# Nanobody designs against an actinomycete PqqD family protein

The target was a PqqD family peptide modification chaperone from an Actinomycetes bacterium.

Target sequence: MNTWKADDIPAASRQAAVAGEYGRYALLNLGDLAAPPLILRDTAGQLWELIDGRRTVSELVGVVADLFGVEAEDVEGRVVEFLGELEALGLVSAA

Starting nanobody (VHH), numbered sequentially along the chain: EVQLVESGGGLVQAGGSLRLSCVASGITGSSNVMAWYRQPPGNERDWVATILPIIISEADSVKGRFTVSRDNAKNTLYLQMNSLEPEDTATYYCWDFRNRIWGQGTLVTVSS

Modelled complex:
């Protein structure tokens, strides 16, 4: 599992199928059809929408910090961990 | 050798509460993305909730009644179920996305 750096730009993996809209998403790694889809609702769906291939990790951390009403330093580790988990599931990659 | 074991199911009257546990053993990697599913008798497995490093996501039908939590020191995922209804009757399963494994399930029966 790669460590995401501040200047990296996360995006949906080319192997990811995404169904849904408006904060309601089902994500499926097309290389692993035996797994159930990862279902994201509400704030988790909003976080997925921010992974758009146009924001750096640093910018994403800033938006997440604003959403949770905390400082960027307080959530950076969790955002990096979140991206790492989605990458390990084949759902996110660097753009 | 990776294994997920659910427990805490049983018979409860409508309006009651139960707490389910999903204990992971033999895990050598991350178990940070997990989910609860349930399978009502004679039906397909339905999504209940997803837990991720920074957020929990829940099905609309259980919001306000069910709470997901995790104790990382014990490698245990919890599902606290309150205000139970007969429609909540199902076998409840946990799923670990990273390790790609289901638990064996624990039966919850809610009587009216």
């Amino acid at each position: 599992m790669n460590t995401w750096k501040a200047d990296d730009i996360p995006a949906a993996s080319r192997q990811a199928a995404v169904a849904g809209e408006y904060g309601r998403y089902a994500l499926l790694n097309l290389g692993d059809l035996a797994a159930p889809p990862l279902i994201l609702r509400d704030t988790a769906g909003q976080l997925w929408e921010l992974i758009d291939g146009r924001r750096t990790v640093s910018e994403l951390v800033g938006v997440v910090a604003d959403l949770f009403g905390v400082e960027a330093e307080d959530v950076e580790g969790r955002v990096v961990e979140f991206l790492g988990e989605l990458e390990a599931l084949g759902l996110v990659s660097a753009a | 050798e990776v294994q997920l074991v659910e427990s805490g199911g049983g018979l409860v009257q409508a309006g009651g509460s139960l707490r389910l546990s999903c204990v992971a053993s033999g895990i050598t990697g991350s178990s940070n993305v997990m989910a609860w599913y349930r399978q009502p008798p004679g039906n397909e497995r339905d999504w209940v909730a997803t837990i991720l490093p920074i957020i929990i996501s829940e099905a609309d039908s259980v919001k306000g009644r069910f709470t997901v939590s995790r104790d990382n020191a014990k490698n245990t995922l919890y599902l606290q179920m309150n205000s139970l209804e007969p429609e909540d009757t199902a076998t409840y399963y946990c799923w670990d996305f990273r390790n790609r494994i289901w638990g064996q399930g624990t039966l919850v029966t809610v009587s009216s």

All structures were computed models of the nanobody with its target, and all binding outcomes were predictions rather than measurements.

## CDR1 and CDR2 at the target's helices

The first design, Ile54→Val in CDR2, ranked far worse than its parent, the starting nanobody. Isoleucine had packed against Arg78 and Phe82 of a target helix. Valine kept both and also reached the target's Leu47 and Phe68, while nanobody Asp60 gained a salt bridge to target Arg41. These contacts did not explain the decline.

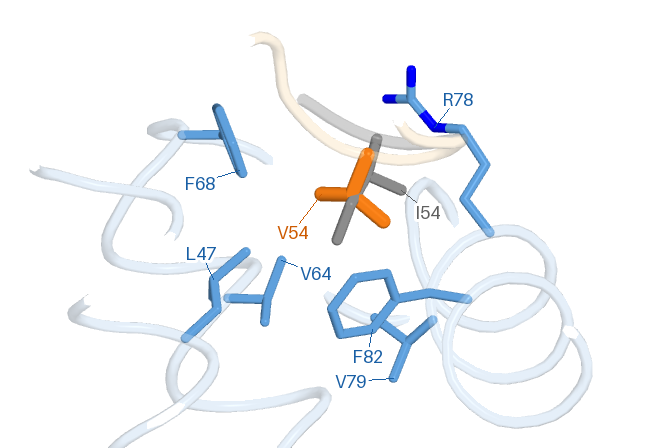
Ile54→Val beside target Leu47, Phe68, Arg78 and Phe82, with the old side chain in gray, the new one in orange and target residues in blue. The close-ups each come from a single predicted structure, whose polar contacts are dashed; only those that persist from model to model count as bonds in the text.

Val33→Gly in CDR1 was computed to be strongly unfavorable. Valine had rested on the target's Glu85 and Leu89, whereas glycine offered only a backbone hydrogen bond to Glu85. The neighboring nanobody Asn32 also lost its hold on target Glu81 and Glu85, suggesting that valine both filled a surface and steadied the loop.

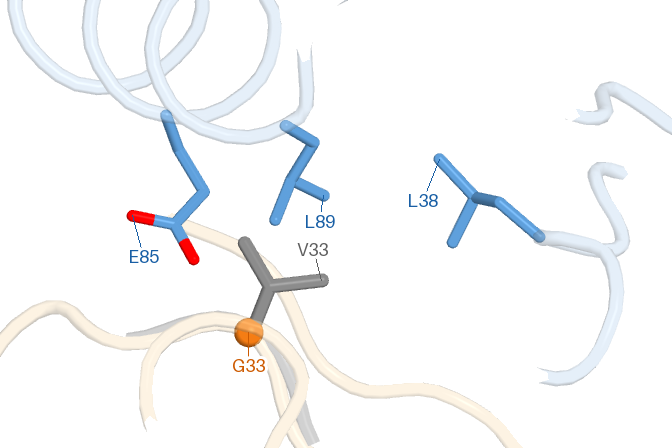
Val33→Gly near target Leu38, Glu85 and Leu89.

## CDR3 and the target's acidic residues

With Arg100→Ala in CDR3, the modelled interface deteriorated. Arginine had packed against Asp32 in a target loop and formed a salt bridge with it; alanine made no lasting contact. New packing between nanobody Ser57 and target Arg41 apparently did not make up for the lost charge pair.

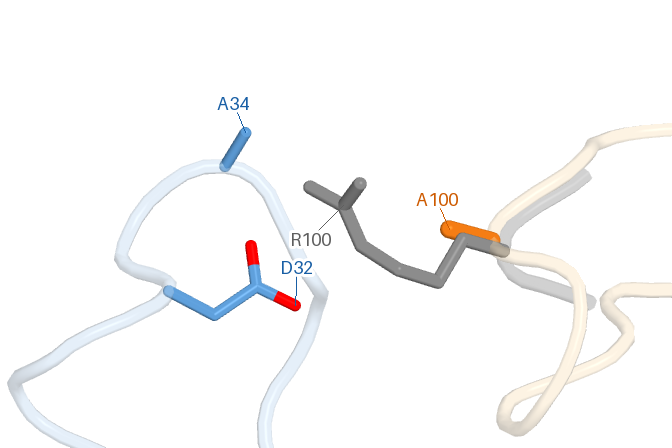
Arg100→Ala near target Asp32 and Ala34.

Arg98→Lys, also in CDR3, was expected to reduce affinity. Arginine had formed a salt bridge with the target's Glu85 and lain against Ala88, but lysine only grazed Leu89. Positive charge alone therefore seemed insufficient, perhaps because the bridge needed the reach and multiple hydrogen-bond donors of the guanidinium group.

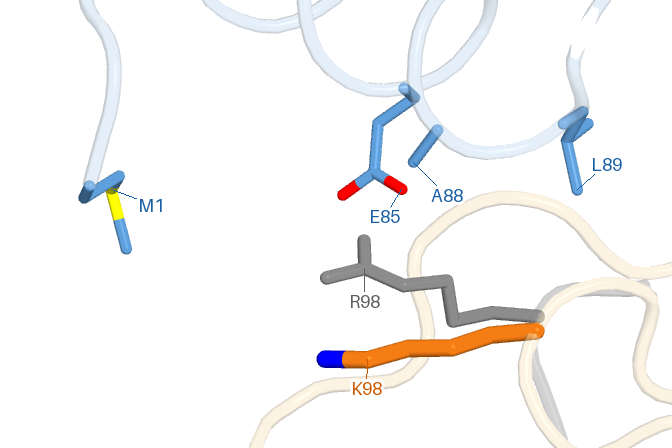
Arg98→Lys near target Glu85, Ala88 and Leu89.

The Arg98→Asn design ranked far below the parent, and its position on the target could not be modelled reliably. A short, neutral amide cannot form a salt bridge with target Glu85, which probably contributed to the decline.

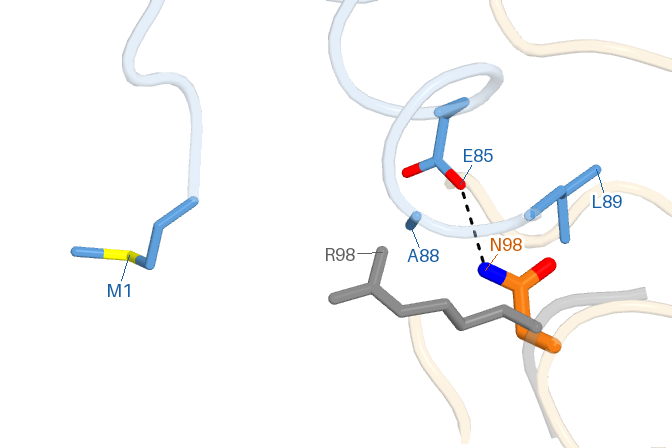
Arg98→Asn with target Glu85, Ala88 and Leu89.

## The target's strand and the surfaces on either side

Thr50→Ser in CDR2 was computed to be highly unfavorable. Threonine had hydrogen-bonded to the backbone of Ile39 in a target strand, but the serine design had no dependable binding orientation. Since serine retains the hydroxyl, the methyl branch of threonine may have been needed to hold that group in place.

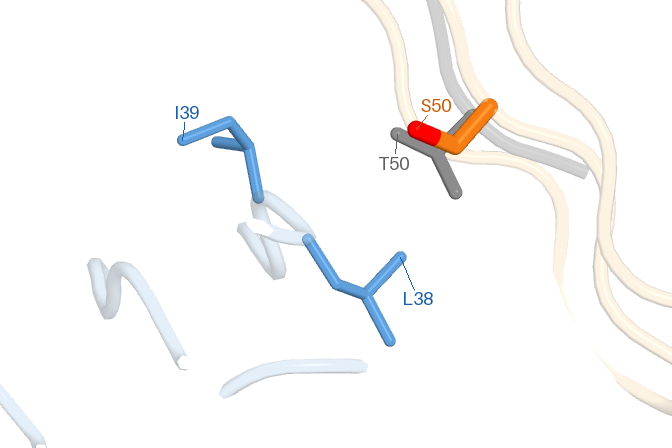
Thr50→Ser beside target Leu38 and Ile39.

Arg100→Ile in CDR3 caused the modelled interface to deteriorate sharply, leaving the arrangement of the complex uncertain. Like alanine, isoleucine could not pair with the charge of target Asp32. Its larger penalty might reflect the poor fit of a branched hydrocarbon beside a carboxylate.

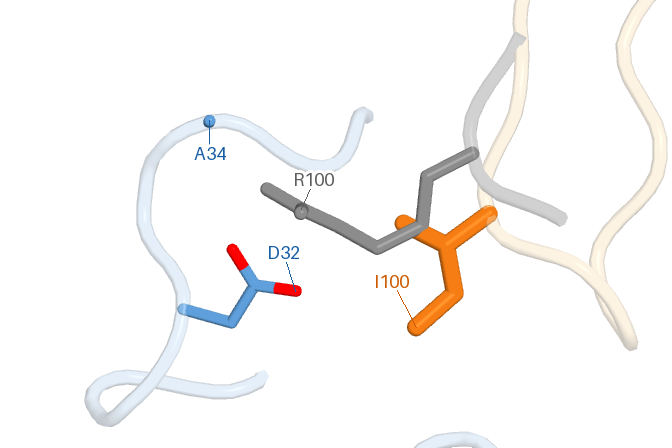
Arg100→Ile near target Asp32 and Ala34.

Ile54→Gly in CDR2 ranked worse than the parent. Packing against the target's Arg78 and Phe82 disappeared, and nanobody Pro53 and Ile55 lost contact with target Phe82 and Thr43, respectively. As with valine, nanobody Asp60 gained a salt bridge to target Arg41. Isoleucine appeared to suit the loop better than either smaller residue, though the contacts did not show why glycine cost less than valine.

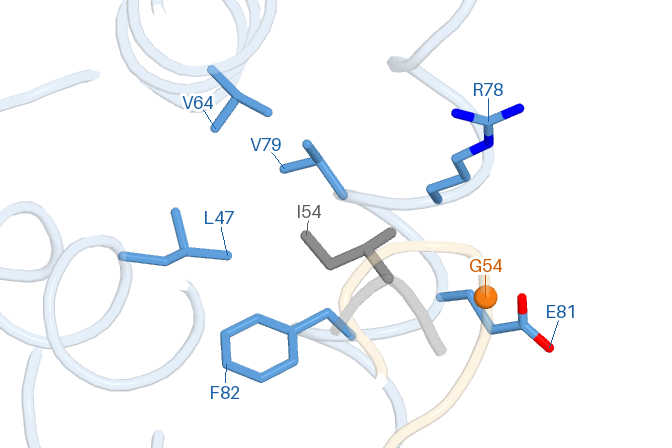
Ile54→Gly near target Leu47, Arg78, Glu81 and Phe82.

## The antigen-binding loops around target Phe82 and Glu85

Pro53→Ala in CDR2 was expected to enhance affinity, and this design became the parent. Proline had touched the target's Glu81, Phe82 and Glu85; alanine touched only Glu81, but its neighbors rearranged. Nanobody Leu52 exchanged target Leu40 for Glu85 and Leu86, and nanobody Ile55 gained contact with target Phe82 as Ile54 lost it. Nanobody Asp60 also no longer sat close to the like charge of target Asp42. Removing the rigid proline ring may have let the loop settle more comfortably against the helix.

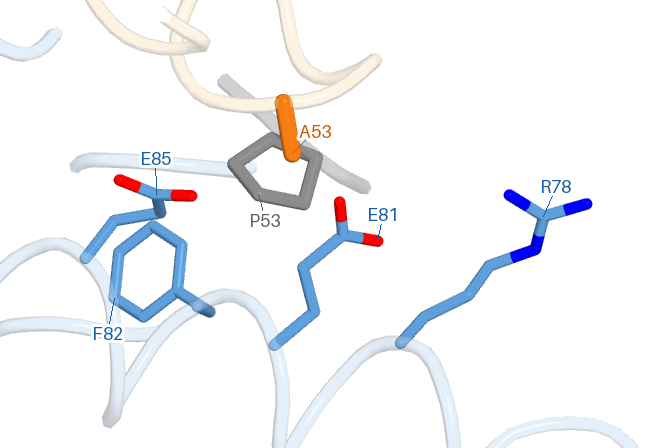
Pro53→Ala beside target Arg78, Glu81, Phe82 and Glu85.

Thr28→Ser in CDR1 ranked about level with the new parent and was not retained. Neither residue made a persistent contact with the target, consistent with a position outside the interface.

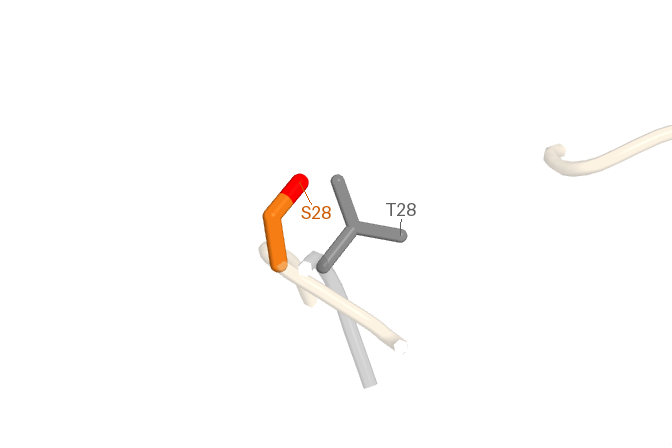
Thr28→Ser, with no target residue close enough to be drawn.

For Thr50→Tyr in CDR2, predicted affinity fell steeply, and no reliable placement on the target emerged. A large aromatic ring probably could not fit where threonine had bonded to the backbone of target Ile39. Together with the serine design, this suggested that the site required the shape of threonine as well as its hydroxyl.

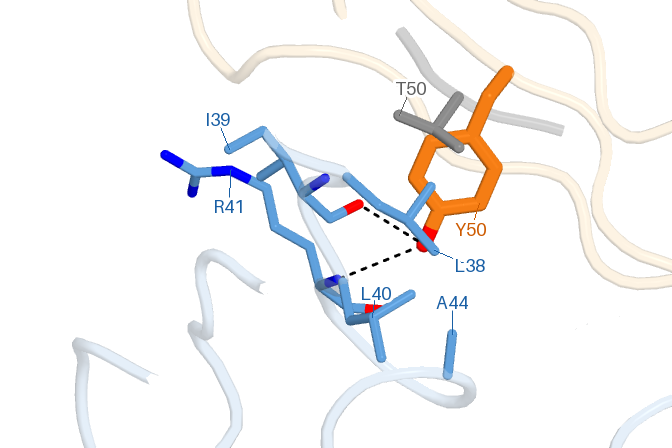
Thr50→Tyr near target Leu38, Ile39, Leu40 and Arg41.

The CDR2 mutation Ile55→Arg was computed to be very unfavorable. Isoleucine had packed against the target's Thr43, Ala44 and Phe82, whereas arginine instead lay against Asp42 and formed a salt bridge with it. Nearby, nanobody Ala53 gained a backbone hydrogen bond to target Glu85, and Ile54 reached target Ala44 and Val79. However, nanobody Thr50 lost its hydrogen bond to target Ile39, and both the Asn32 hydrogen bond and the Leu52 packing on target Glu85 were lost. The new charge pair seemed a poor exchange for nonpolar packing and the bond to the strand.

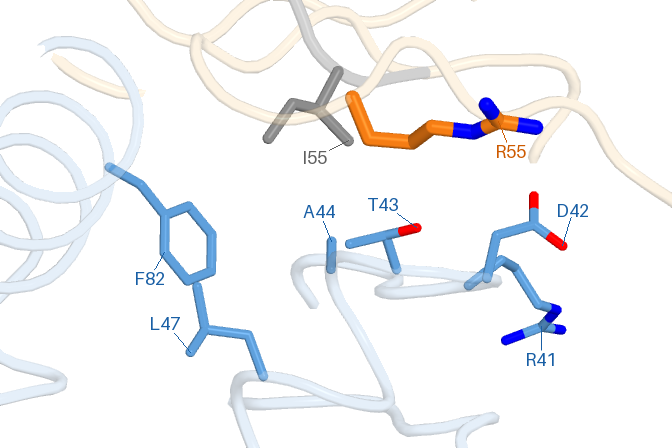
Ile55→Arg near target Asp42, Thr43, Ala44 and Phe82.

Val33→Tyr in CDR1 ranked much worse than the parent, and the model gave no trustworthy arrangement of the two proteins. Tyrosine was probably too bulky for the space valine had occupied against target Glu85 and Leu89. With glycine also disfavored, the position appeared to need a compact nonpolar side chain.

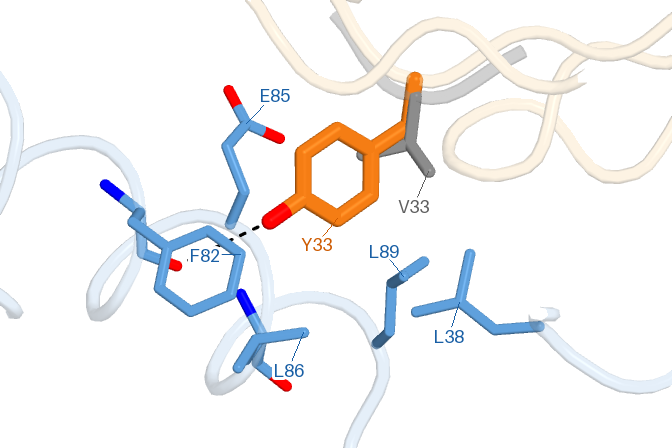
Val33→Tyr near target Leu38, Phe82, Glu85 and Leu89.

The modelled interface deteriorated severely with Ser57→Pro in CDR2, to the point that no binding orientation was well supported. Serine had packed against the target's Leu40 and Arg41 and hydrogen-bonded to the Arg41 backbone. Proline has neither a hydroxyl nor a backbone NH, and its ring may also have distorted this stretch of the nanobody.

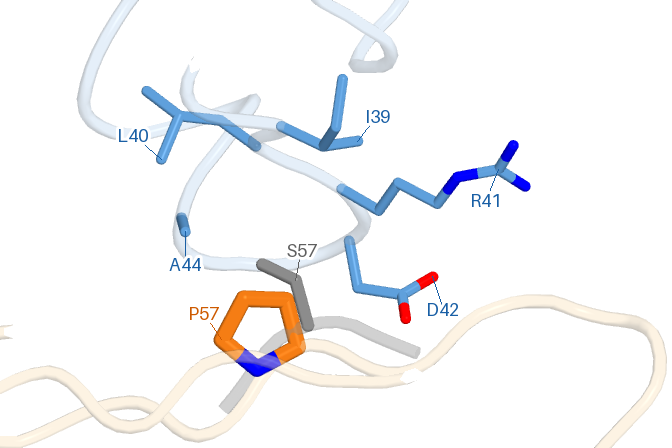
Ser57→Pro near target Ile39, Leu40, Arg41 and Asp42.

Leu52→Val in CDR2 was computed to be favorable and was carried forward alongside Ala53 as the new parent. Leucine had contacted the target's Phe82, Glu85 and Leu86. Valine kept Phe82 and packed against Leu38 of the target strand, while the backbone of nanobody Glu58 gained a hydrogen bond to target Asp42. The shorter, β-branched side chain may have fitted better between strand and helix.

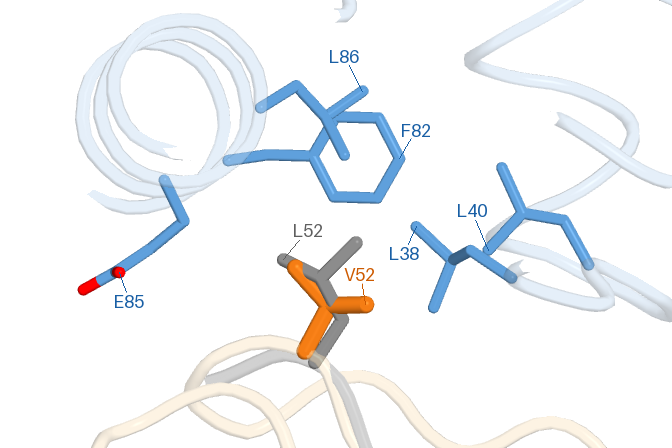
Leu52→Val among target Leu38, Leu40, Phe82, Glu85 and Leu86.

Arg98→Glu in CDR3 was expected to reduce affinity greatly. Arginine had bridged to target Glu85 and packed against Ala88 and Leu89. With glutamate, the nanobody shifted on the target, and the residue merely brushed target Ala19 and Gly20. The recently gained contacts of nanobody Val52 with target Leu38 and of Glu58 with target Asp42 were also lost. Repulsion from Glu85 plausibly added to the loss of the salt bridge, which neither lysine nor asparagine had replaced.

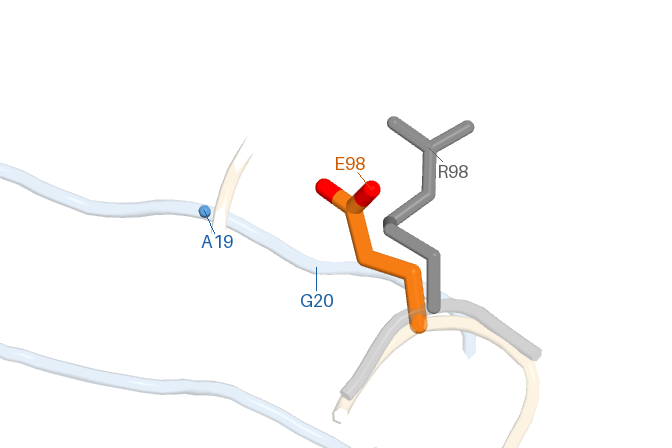
Arg98→Glu near target Ala19 and Gly20, with the previous nanobody laid onto the new pose.

Ser31→Gly in CDR1 was computed to be essentially neutral, and the parent was kept. Neither serine nor glycine engaged the target steadily, so the hydroxyl seemed to contribute little.

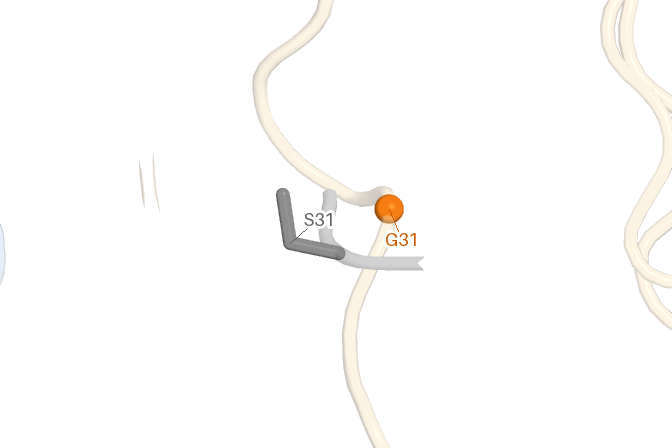
Ser31→Gly, with no target residue near enough to be shown.

Ile55→Leu in CDR2 left the modelled interface about as favorable as before and was not adopted. Leucine kept the packing on target Ala44 and Phe82 but lost Thr43, while framework Tyr37 of the nanobody gained a hydrogen bond to the backbone of target Pro37. In contrast to arginine, a nonpolar residue of the same size as isoleucine appeared to serve equally well.

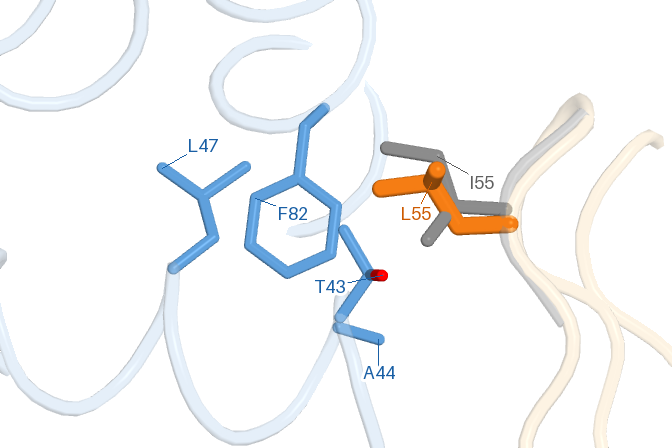
Ile55→Leu beside target Thr43, Ala44, Leu47 and Phe82.

## The resulting complex

The best design carried Leu52→Val + Pro53→Ala. It ranked far better than the starting nanobody, and its interface was predicted with confidence.

Final sequence: EVQLVESGGGLVQAGGSLRLSCVASGITGSSNVMAWYRQPPGNERDWVATIVAIIISEADSVKGRFTVSRDNAKNTLYLQMNSLEPEDTATYYCWDFRNRIWGQGTLVTVSS

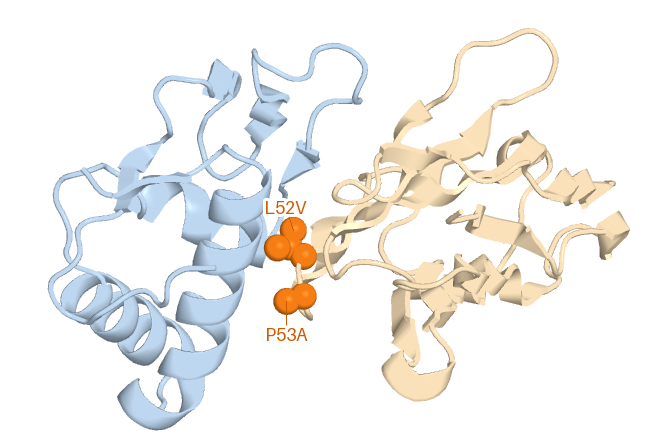
The final complex, with the target in pale blue, the nanobody in pale orange and the side chains that differ from the start as orange spheres.

## What the target favored in a binder

The predictions favored compact nonpolar side chains against the target's helices and the adjoining strand. On the nanobody, these were valine at 52 against target Leu38 and Phe82, alanine at 53 against Glu81, isoleucine at 54 against Arg78, isoleucine or leucine at 55 against Ala44 and Phe82, and valine at 33 against Glu85 and Leu89. Smaller residues helped at 52 and 53 but were disfavored at 33 and 54.

Along the target backbone, the models favored keeping nanobody Thr50 and Ser57, which hydrogen-bonded to Ile39 and Arg41, respectively. In CDR3, they favored arginine at both 98 and 100, paired with target Glu85 and Asp32; even lysine was a poorer choice at 98.

Other nanobody contacts were present in the final model but were never tested by mutation. Tyr37, Trp95, Phe97 and Trp102 gathered around target Pro36, and Trp47 covered target Ile39 and Arg41. Asn32 hydrogen-bonded to target Glu85, while Asp60 and Lys63 formed salt bridges with target Arg24 and Asp42.

The predictions argued against tyrosine at nanobody position 33 or 50, serine at 50, arginine at 55, proline at 57 and loss of either CDR3 arginine. Small changes at 28 and 31 made little difference. Additional contacts were not in themselves a sign of improvement, and both computed gains came from trimming CDR2 side chains beside target Phe82.